# Tuning a minibinder against a MarR family regulator

An aspartate with an arginine for a neighbour sits at the edge of a strip of valines and leucines on our target, a DNA-binding transcriptional regulator of the MarR family from Actinomycetes. Facing it is a helical minibinder of 64 residues.

Target sequence: MARSHGDRIQRAFQVALVNAVLGNDRIAREAGLMVTDTQALHLLMLRDDIRNAKRLSDVTGISTSTVSRIVDRLERAGYLRRVPDPDDRRSARLELDMTKVQPLVDRYAEYVSHLEKVNAGYTDDQLDLIAGYLEKTNNLF

Starting binder: DQFEELALAAYVSAHRLNQADADDDDVSEETKRRLRDLEIELKRVINRNFGDGDELMERMLRRR

Backbone model:
Amino acid sequence: MARSHGDRIQRAFQVALVNAVLGNDRIAREAGLMVTDTQALHLLMLRDDIRNAKRLSDVTGISTSTVSRIVDRLERAGYLRRVPDPDDRRSARLELDMTKVQPLVDRYAEYVSHLEKVNAGYTDDQLDLIAGYLEKTNNLF
Amino acid sequence: DQFEELALAAYVSAHRLNQADADDDDVSEETKRRLRDLEIELKRVINRNFGDGDELMERMLRRR
Repeated sequence: MARSHGDRIQRAFQVALVNAVLGNDRIAREAGLMVTDTQALHLLMLRDDIRNAKRLSDVTGISTSTVSRIVDRLERAGYLRRVPDPDDRRSARLELDMTKVQPLVDRYAEYVSHLEKVNAGYTDDQLDLIAGYLEKTNNLF
Repeated sequence: DQFEELALAAYVSAHRLNQADADDDDVSEETKRRLRDLEIELKRVINRNFGDGDELMERMLRRR
């Protein structure tokens, strides 16, 4: 009849995984992109050391031909452009158009604000306990 | 590909939860419907993002 706390936690993790997958796809679809396209954009926004297709392929493990198609889609959609790299004549540097990227950033920020509203219902000690639990589960191989 | 692995894991999880909930009288009909809808949406996501999505899902369900 009553589920154990462990069972409830396991079910909650499984549902959270489902919702994360659906949410990422919804945001990508609204932007006219695939999920892998949005992941590449996110890396380019966060990492100054990733500014060409080769480096992006190295970091993601995605083949260079697939990365080229991702960059083509992002360029066609206006999120970035290829520019000459003054330090390497044979490669292109990828430049983001932050004006075009900002609405996508805002969509992810709405996601985060929902979590902040949920957190507001808990004390600092409760949030610390929850964070500690989640961090321990990340360290289990 | 991390997204592929996560999407397939999510699909298997939703599928197994739906199987478990189908005969569980303590689960409301609304909850059962919502999880069935999530599984359907997951199938669409997988097929939208991967060319062999149906085969990938069948293979994941047959594991074990």

Every structure here is computed, and each effect reflects a model's judgement of the interface rather than a measurement. Each candidate adds mutations to the current lead, which is the starting binder at first and changes only after a predicted gain.

## 1. What do F3M, V27Q and V45K do?

They bring a predicted loss. In the starting binder, F3 on helix 1 rests against the target's V21 and V35, loop residue V27 grazes target R3, and V45 on helix 2 lies against target D25. The candidate cannot be placed with confidence, so its new contacts are unknown.

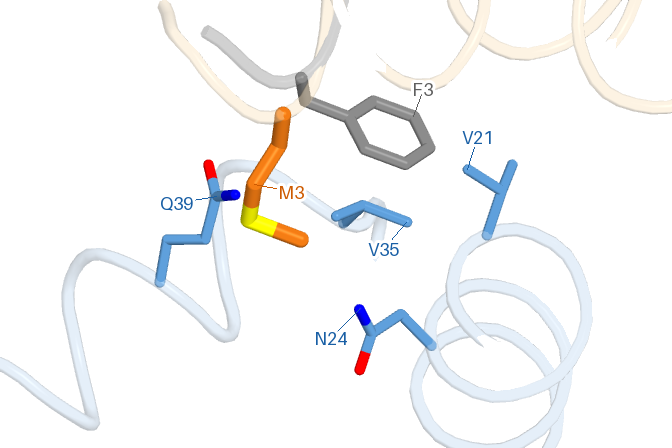
F3M laid onto the earlier pose near target V21, V35 and Q39, with the old side chain gray, the new one orange and target residues blue. In every panel, a dashed line is a polar contact in that particular model; the text counts only contacts that most of the models share.

## 2. How do F3L and E4M fare?

A predicted gain makes this the current lead. Leucine at position 3 gives up target V21, keeps V35 and picks up T36 and Q39, perhaps fitting where a rigid ring cannot. Position 4 has no steady contact before or after. Elsewhere, binder D21 pairs with target R3 and binder N49 settles against V35.

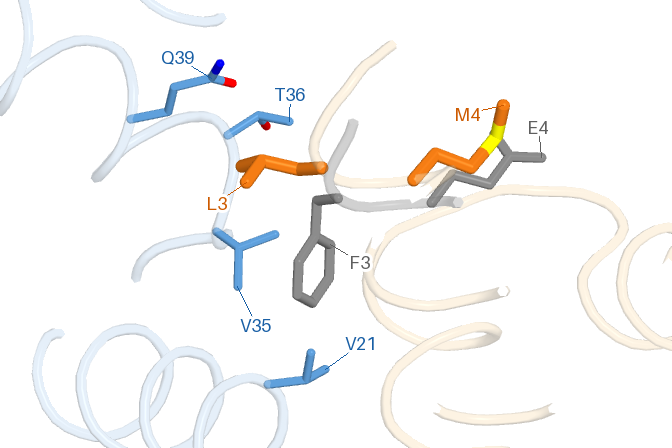
F3L and E4M, shown with target V21, V35, T36 and Q39.

## 3. What about L3F with M57I?

The predicted loss is large. Phenylalanine returns to target V21 and V35, leaving T36 and Q39, and the newly gained contacts of binder D21 and N49 vanish. Position 57 on helix 3 stays off the interface, though it could still matter to the fold.

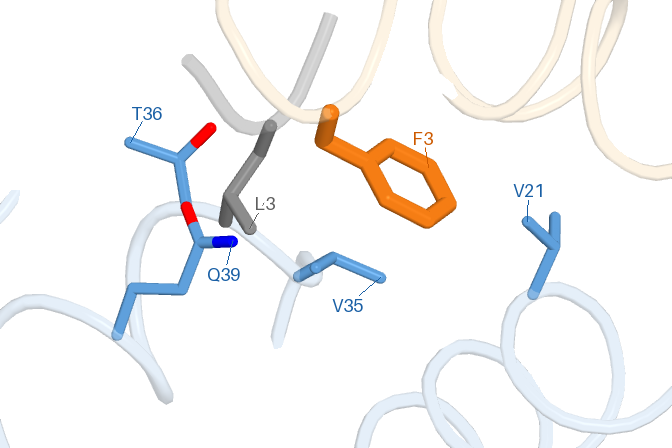
L3F beside target V21, V35, T36 and Q39.

## 4. Where do L6R, E41F and L42V lead?

To a large predicted loss, with no reliable pose. In the current lead, L6 touches target L17 and V21, E41 leans on L22, and L42 covers V18, V21 and L22. Adding a charge to this greasy strip and shortening its central partner are both plausible causes.

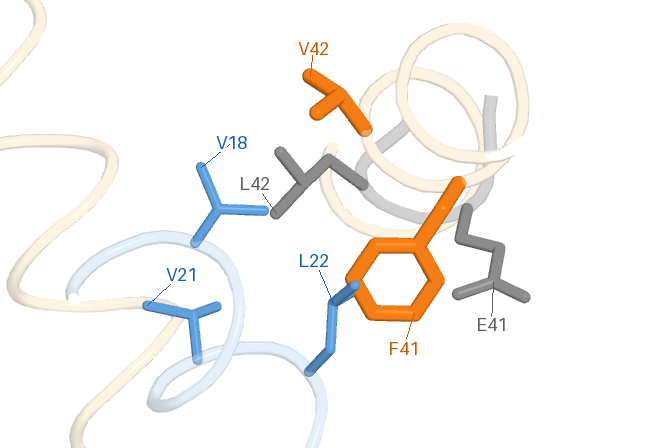
L42V and E41F laid onto the earlier pose, with target V18, V21 and L22.

## 5. What does D21E change?

It gives a predicted loss. The longer acid on helix 1 keeps both salt bridges, to target R3 and R11. Binder L17 slips off R11 while binder F50 gains target V35, a trade that does not clearly explain the result.

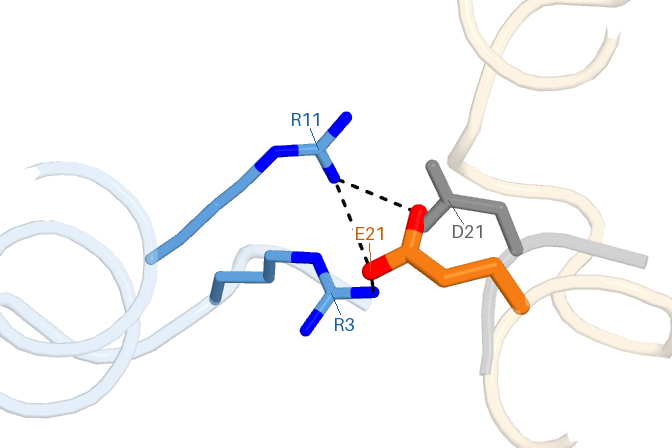
D21E with target R3 and R11.

## 6. How does L38A turn out?

This mutation earns a predicted gain and joins the current lead. Leucine on helix 2 presses on target V18, whereas alanine only brushes V18 and L22. Binder D21 also loses target R3, and binder E41 nears the like-charged D25. None of that looks helpful, although less bulk may let the helices sit more comfortably.

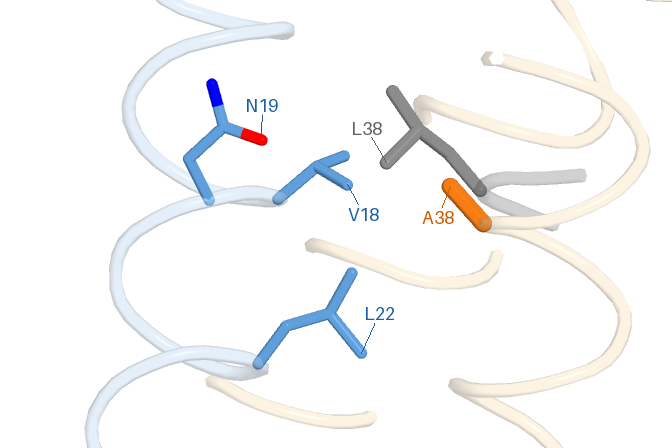
L38A near target V18, N19 and L22.

## 7. What comes of L17Q, D21F and V45F?

A large predicted loss, and the model finds no dependable placement. The mutations replace binder L17, which lies along target R11 and Q14, remove the acid that pairs with R11, and put a bulky ring beside target D25. Any of these could be responsible.

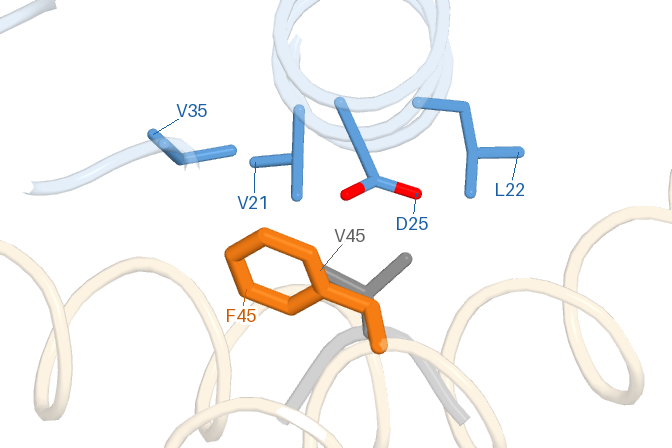
V45F with target V21, L22, D25 and V35.

## 8. What happens with N49G?

This single mutation causes a large predicted loss. Asparagine on helix 2 hydrogen-bonds to target D25 and the backbone of V35, and also rests against V35. Glycine keeps none of this, and binder R48 stops leaning on target R29. The amide appears to be an anchor, though glycine may also loosen the helix.

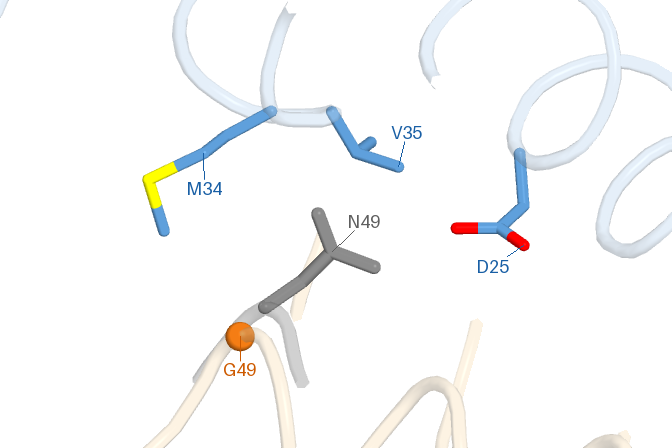
N49G beside target D25, M34 and V35.

## 9. And L6V, D24P and N49Y?

Together they produce a large predicted loss and an uncertain pose. In the current lead, L6 only skims target L17 and V21, and loop residue D24 has no steady partner. Suspicion falls on position 49, where tyrosine is unlikely to reproduce the compact amide's hydrogen bonds, but the other mutations may contribute.

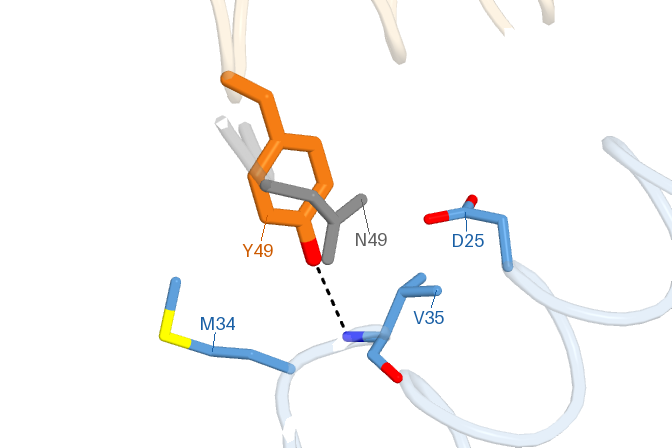
N49Y with target D25, M34 and V35.

## 10. What is the effect of D1R, V27A and R48E?

The model returns a predicted loss. Position 1 goes from light contacts to a backbone hydrogen bond with target T60, and position 27 loses its faint touch on R11. R48E turns a salt bridge with target D25 into a meeting of like charges, while binder N49 loses its bond to D25 and shifts toward T36. That disruption is the likeliest explanation.

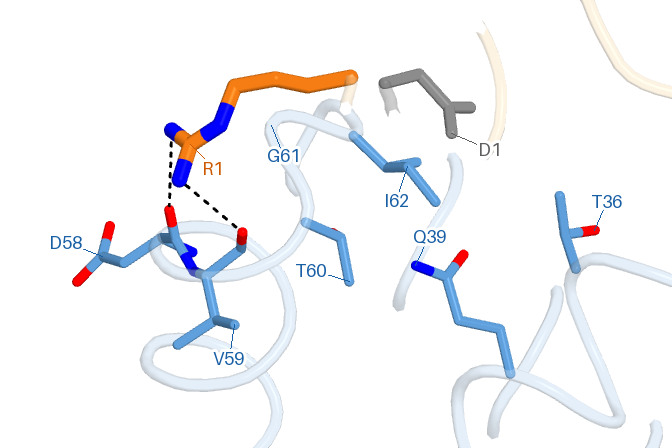
D1R near target T36, Q39, T60 and I62.

## 11. How do L3F, D21E and A38R combine?

They add up to a large predicted loss, with no trustworthy pose. The candidate swaps the leucine lying on target V35 and Q39 for a ring, lengthens the acid facing R11, and places a long, charged side chain by hydrophobic V18 and L22. Their effects cannot be separated.

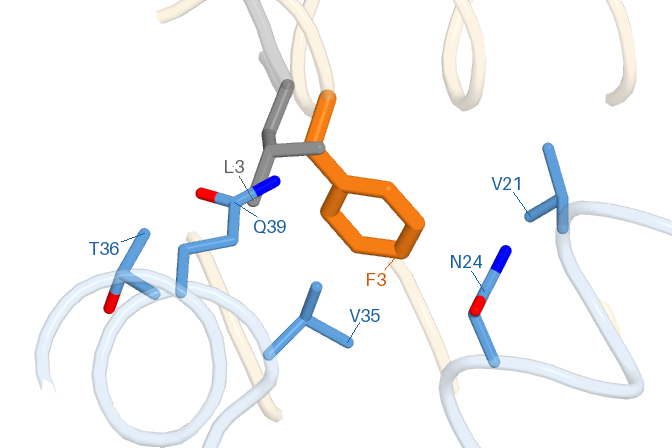
L3F with target V21, V35, T36 and Q39.

## 12. What follows from D21E, T31D and N47H?

A predicted gain follows, and all three pass into the current lead. E21 keeps the salt bridge to target R11. On helix 2, position 31 loses a marginal contact with R11, and position 47 has no steady partner either way. The contacts offer no explanation, and since D21E alone was a predicted loss in an earlier background, glutamate cannot simply take the credit.

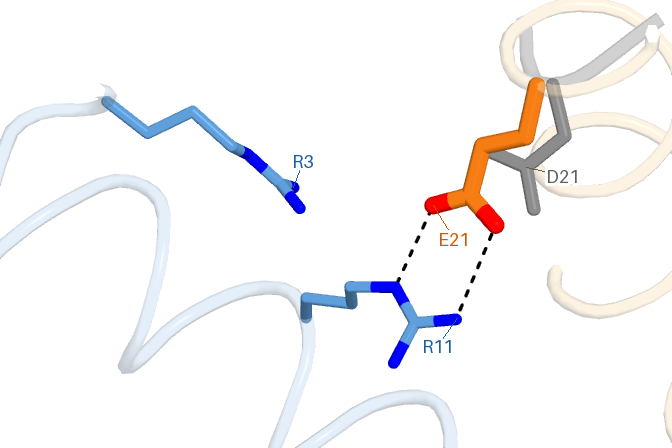
D21E shown with target R3 and R11.

## 13. What do R16F and L56E bring?

The result is a predicted loss. Neither position, on helices 1 and 3 respectively, holds a steady target contact before or after, yet binder L17 comes away from target R11. Exposing a ring and charging a hydrophobic position might disturb the binder's own fold.

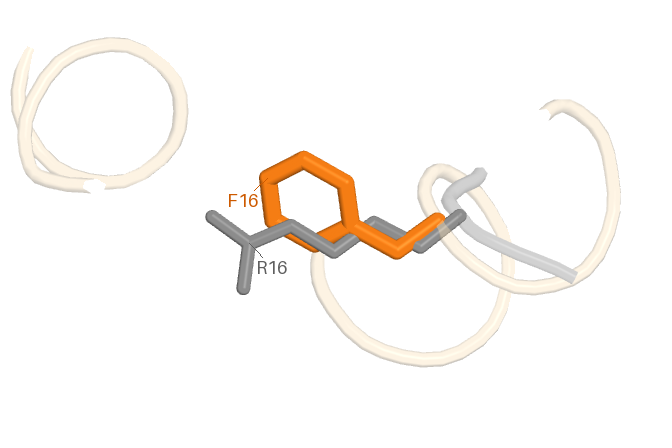
R16F, with no target residue close enough to be drawn.

## 14. What does L3F do by itself?

Alone, it gives a predicted loss. The ring again trades target T36 and Q39 for V21. Binder N49 loses its hydrogen bond and packing with V35, moving against M34, and binder F50 loses V35 too. This isolates the preference for leucine and suggests that the ring upsets how its neighbours meet V35.

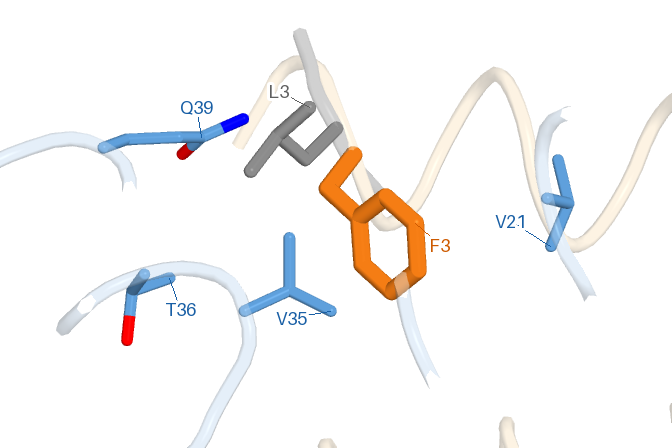
L3F among target V21, V35, T36 and Q39.

## 15. How about L3M, E21Q and V45K?

Here the predicted loss is large and the pose unresolved. Methionine replaces the branched leucine on target V35, T36 and Q39, and glutamine removes the charge that pairs with R11. Lysine at 45 could in principle pair with target D25, but neither candidate carrying it yields a confident complex.

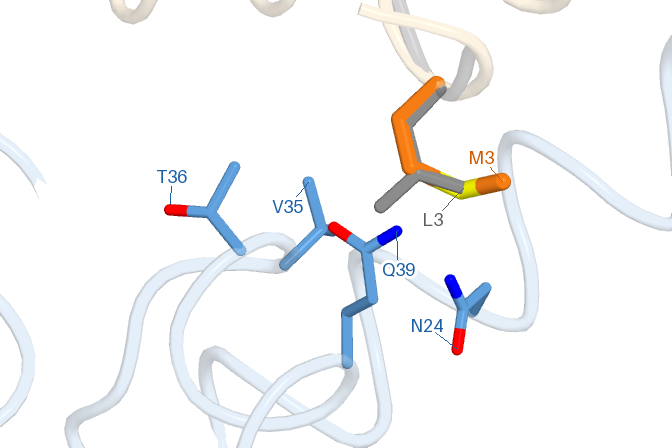
L3M laid onto the earlier pose near target V35, T36 and Q39.

## 16. Where do L3E, A10G and E41R leave things?

They end in a predicted loss. E3 retains target V35, T36 and Q39, though a charge may suit valine poorly. Alanine at 10 nestles against target L17, V18 and V21, while glycine scarcely reaches the first two. R41 keeps L22 but exchanges repulsion from target D25 for repulsion from R26. Binder L17 also loses R11, leaving several possible causes.

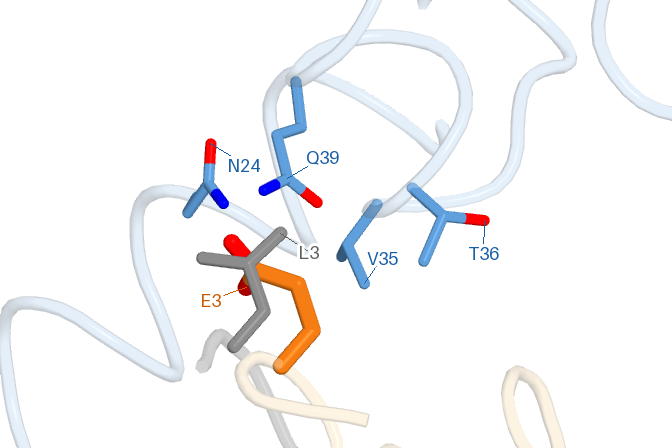
L3E beside target V35, T36 and Q39.

## 17. What do L6K and A38M deliver?

The pair registers a predicted loss. K6, like the leucine, makes only glancing contact with target L17 and V21. M38 packs more fully than alanine on V18 and L22, but binder L17 loses R11 and binder F50 loses V35. Bulk at 38 may push other contacts apart, although the lysine could share the blame.

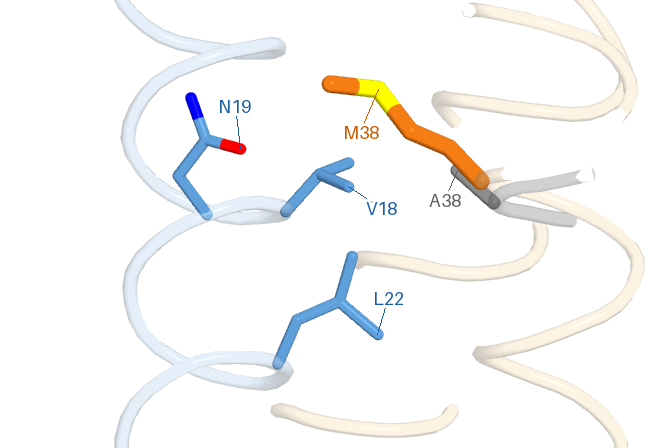
A38M near target V18, N19 and L22.

## 18. What is the outcome of L42Y and R48Y?

A large predicted loss, without a credible pose. Tyrosine at 42 may be too big for the leucine's seat on target V18, V21 and L22. Tyrosine at 48 cannot form the salt bridge to target D25. Neither mutation is tested alone.

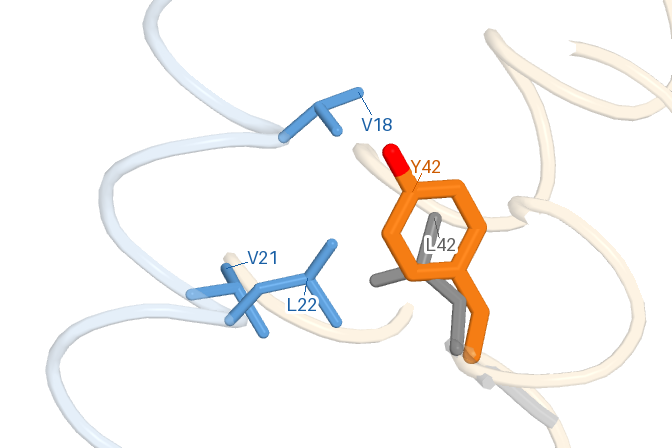
L42Y with target V18, V21 and L22.

## What does this target want from a binder?

Candidate 12 is the best overall, carrying F3L, E4M, D21E, T31D, L38A and N47H. It shows a large predicted gain over the start, with a confidently modelled interface.

Final binder: DQLMELALAAYVSAHRLNQAEADDDDVSEEDKRRLRDAEIELKRVIHRNFGDGDELMERMLRRR

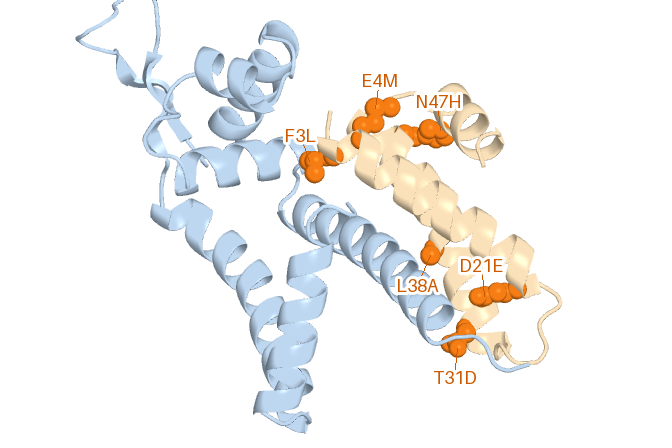
The final complex, with the target pale blue, the binder pale orange and side chains that differ from the start as orange spheres.

Single mutations give the clearest lessons. The predictions favor leucine over phenylalanine at binder position 3, against target V35, T36 and Q39, and alanine over leucine at 38, beside V18. They also favor keeping N49, whose amide links target D25 to the backbone of V35.

Evidence for the rest comes mostly from grouped mutations. The favored designs cover the target's L17, V18, V21 and L22 with compact hydrophobic side chains, binder A10 and L42. Binder L17 lies along target R11 and Q14, and an acid at 21 pairs with R11. At target D25, binder V45 supplies packing and R48 an opposite charge.

The predictions weigh against rings at 3, 42 and 45, bulk at 38, positive charges on the hydrophobic strip, an acid at 48, and replacing N49.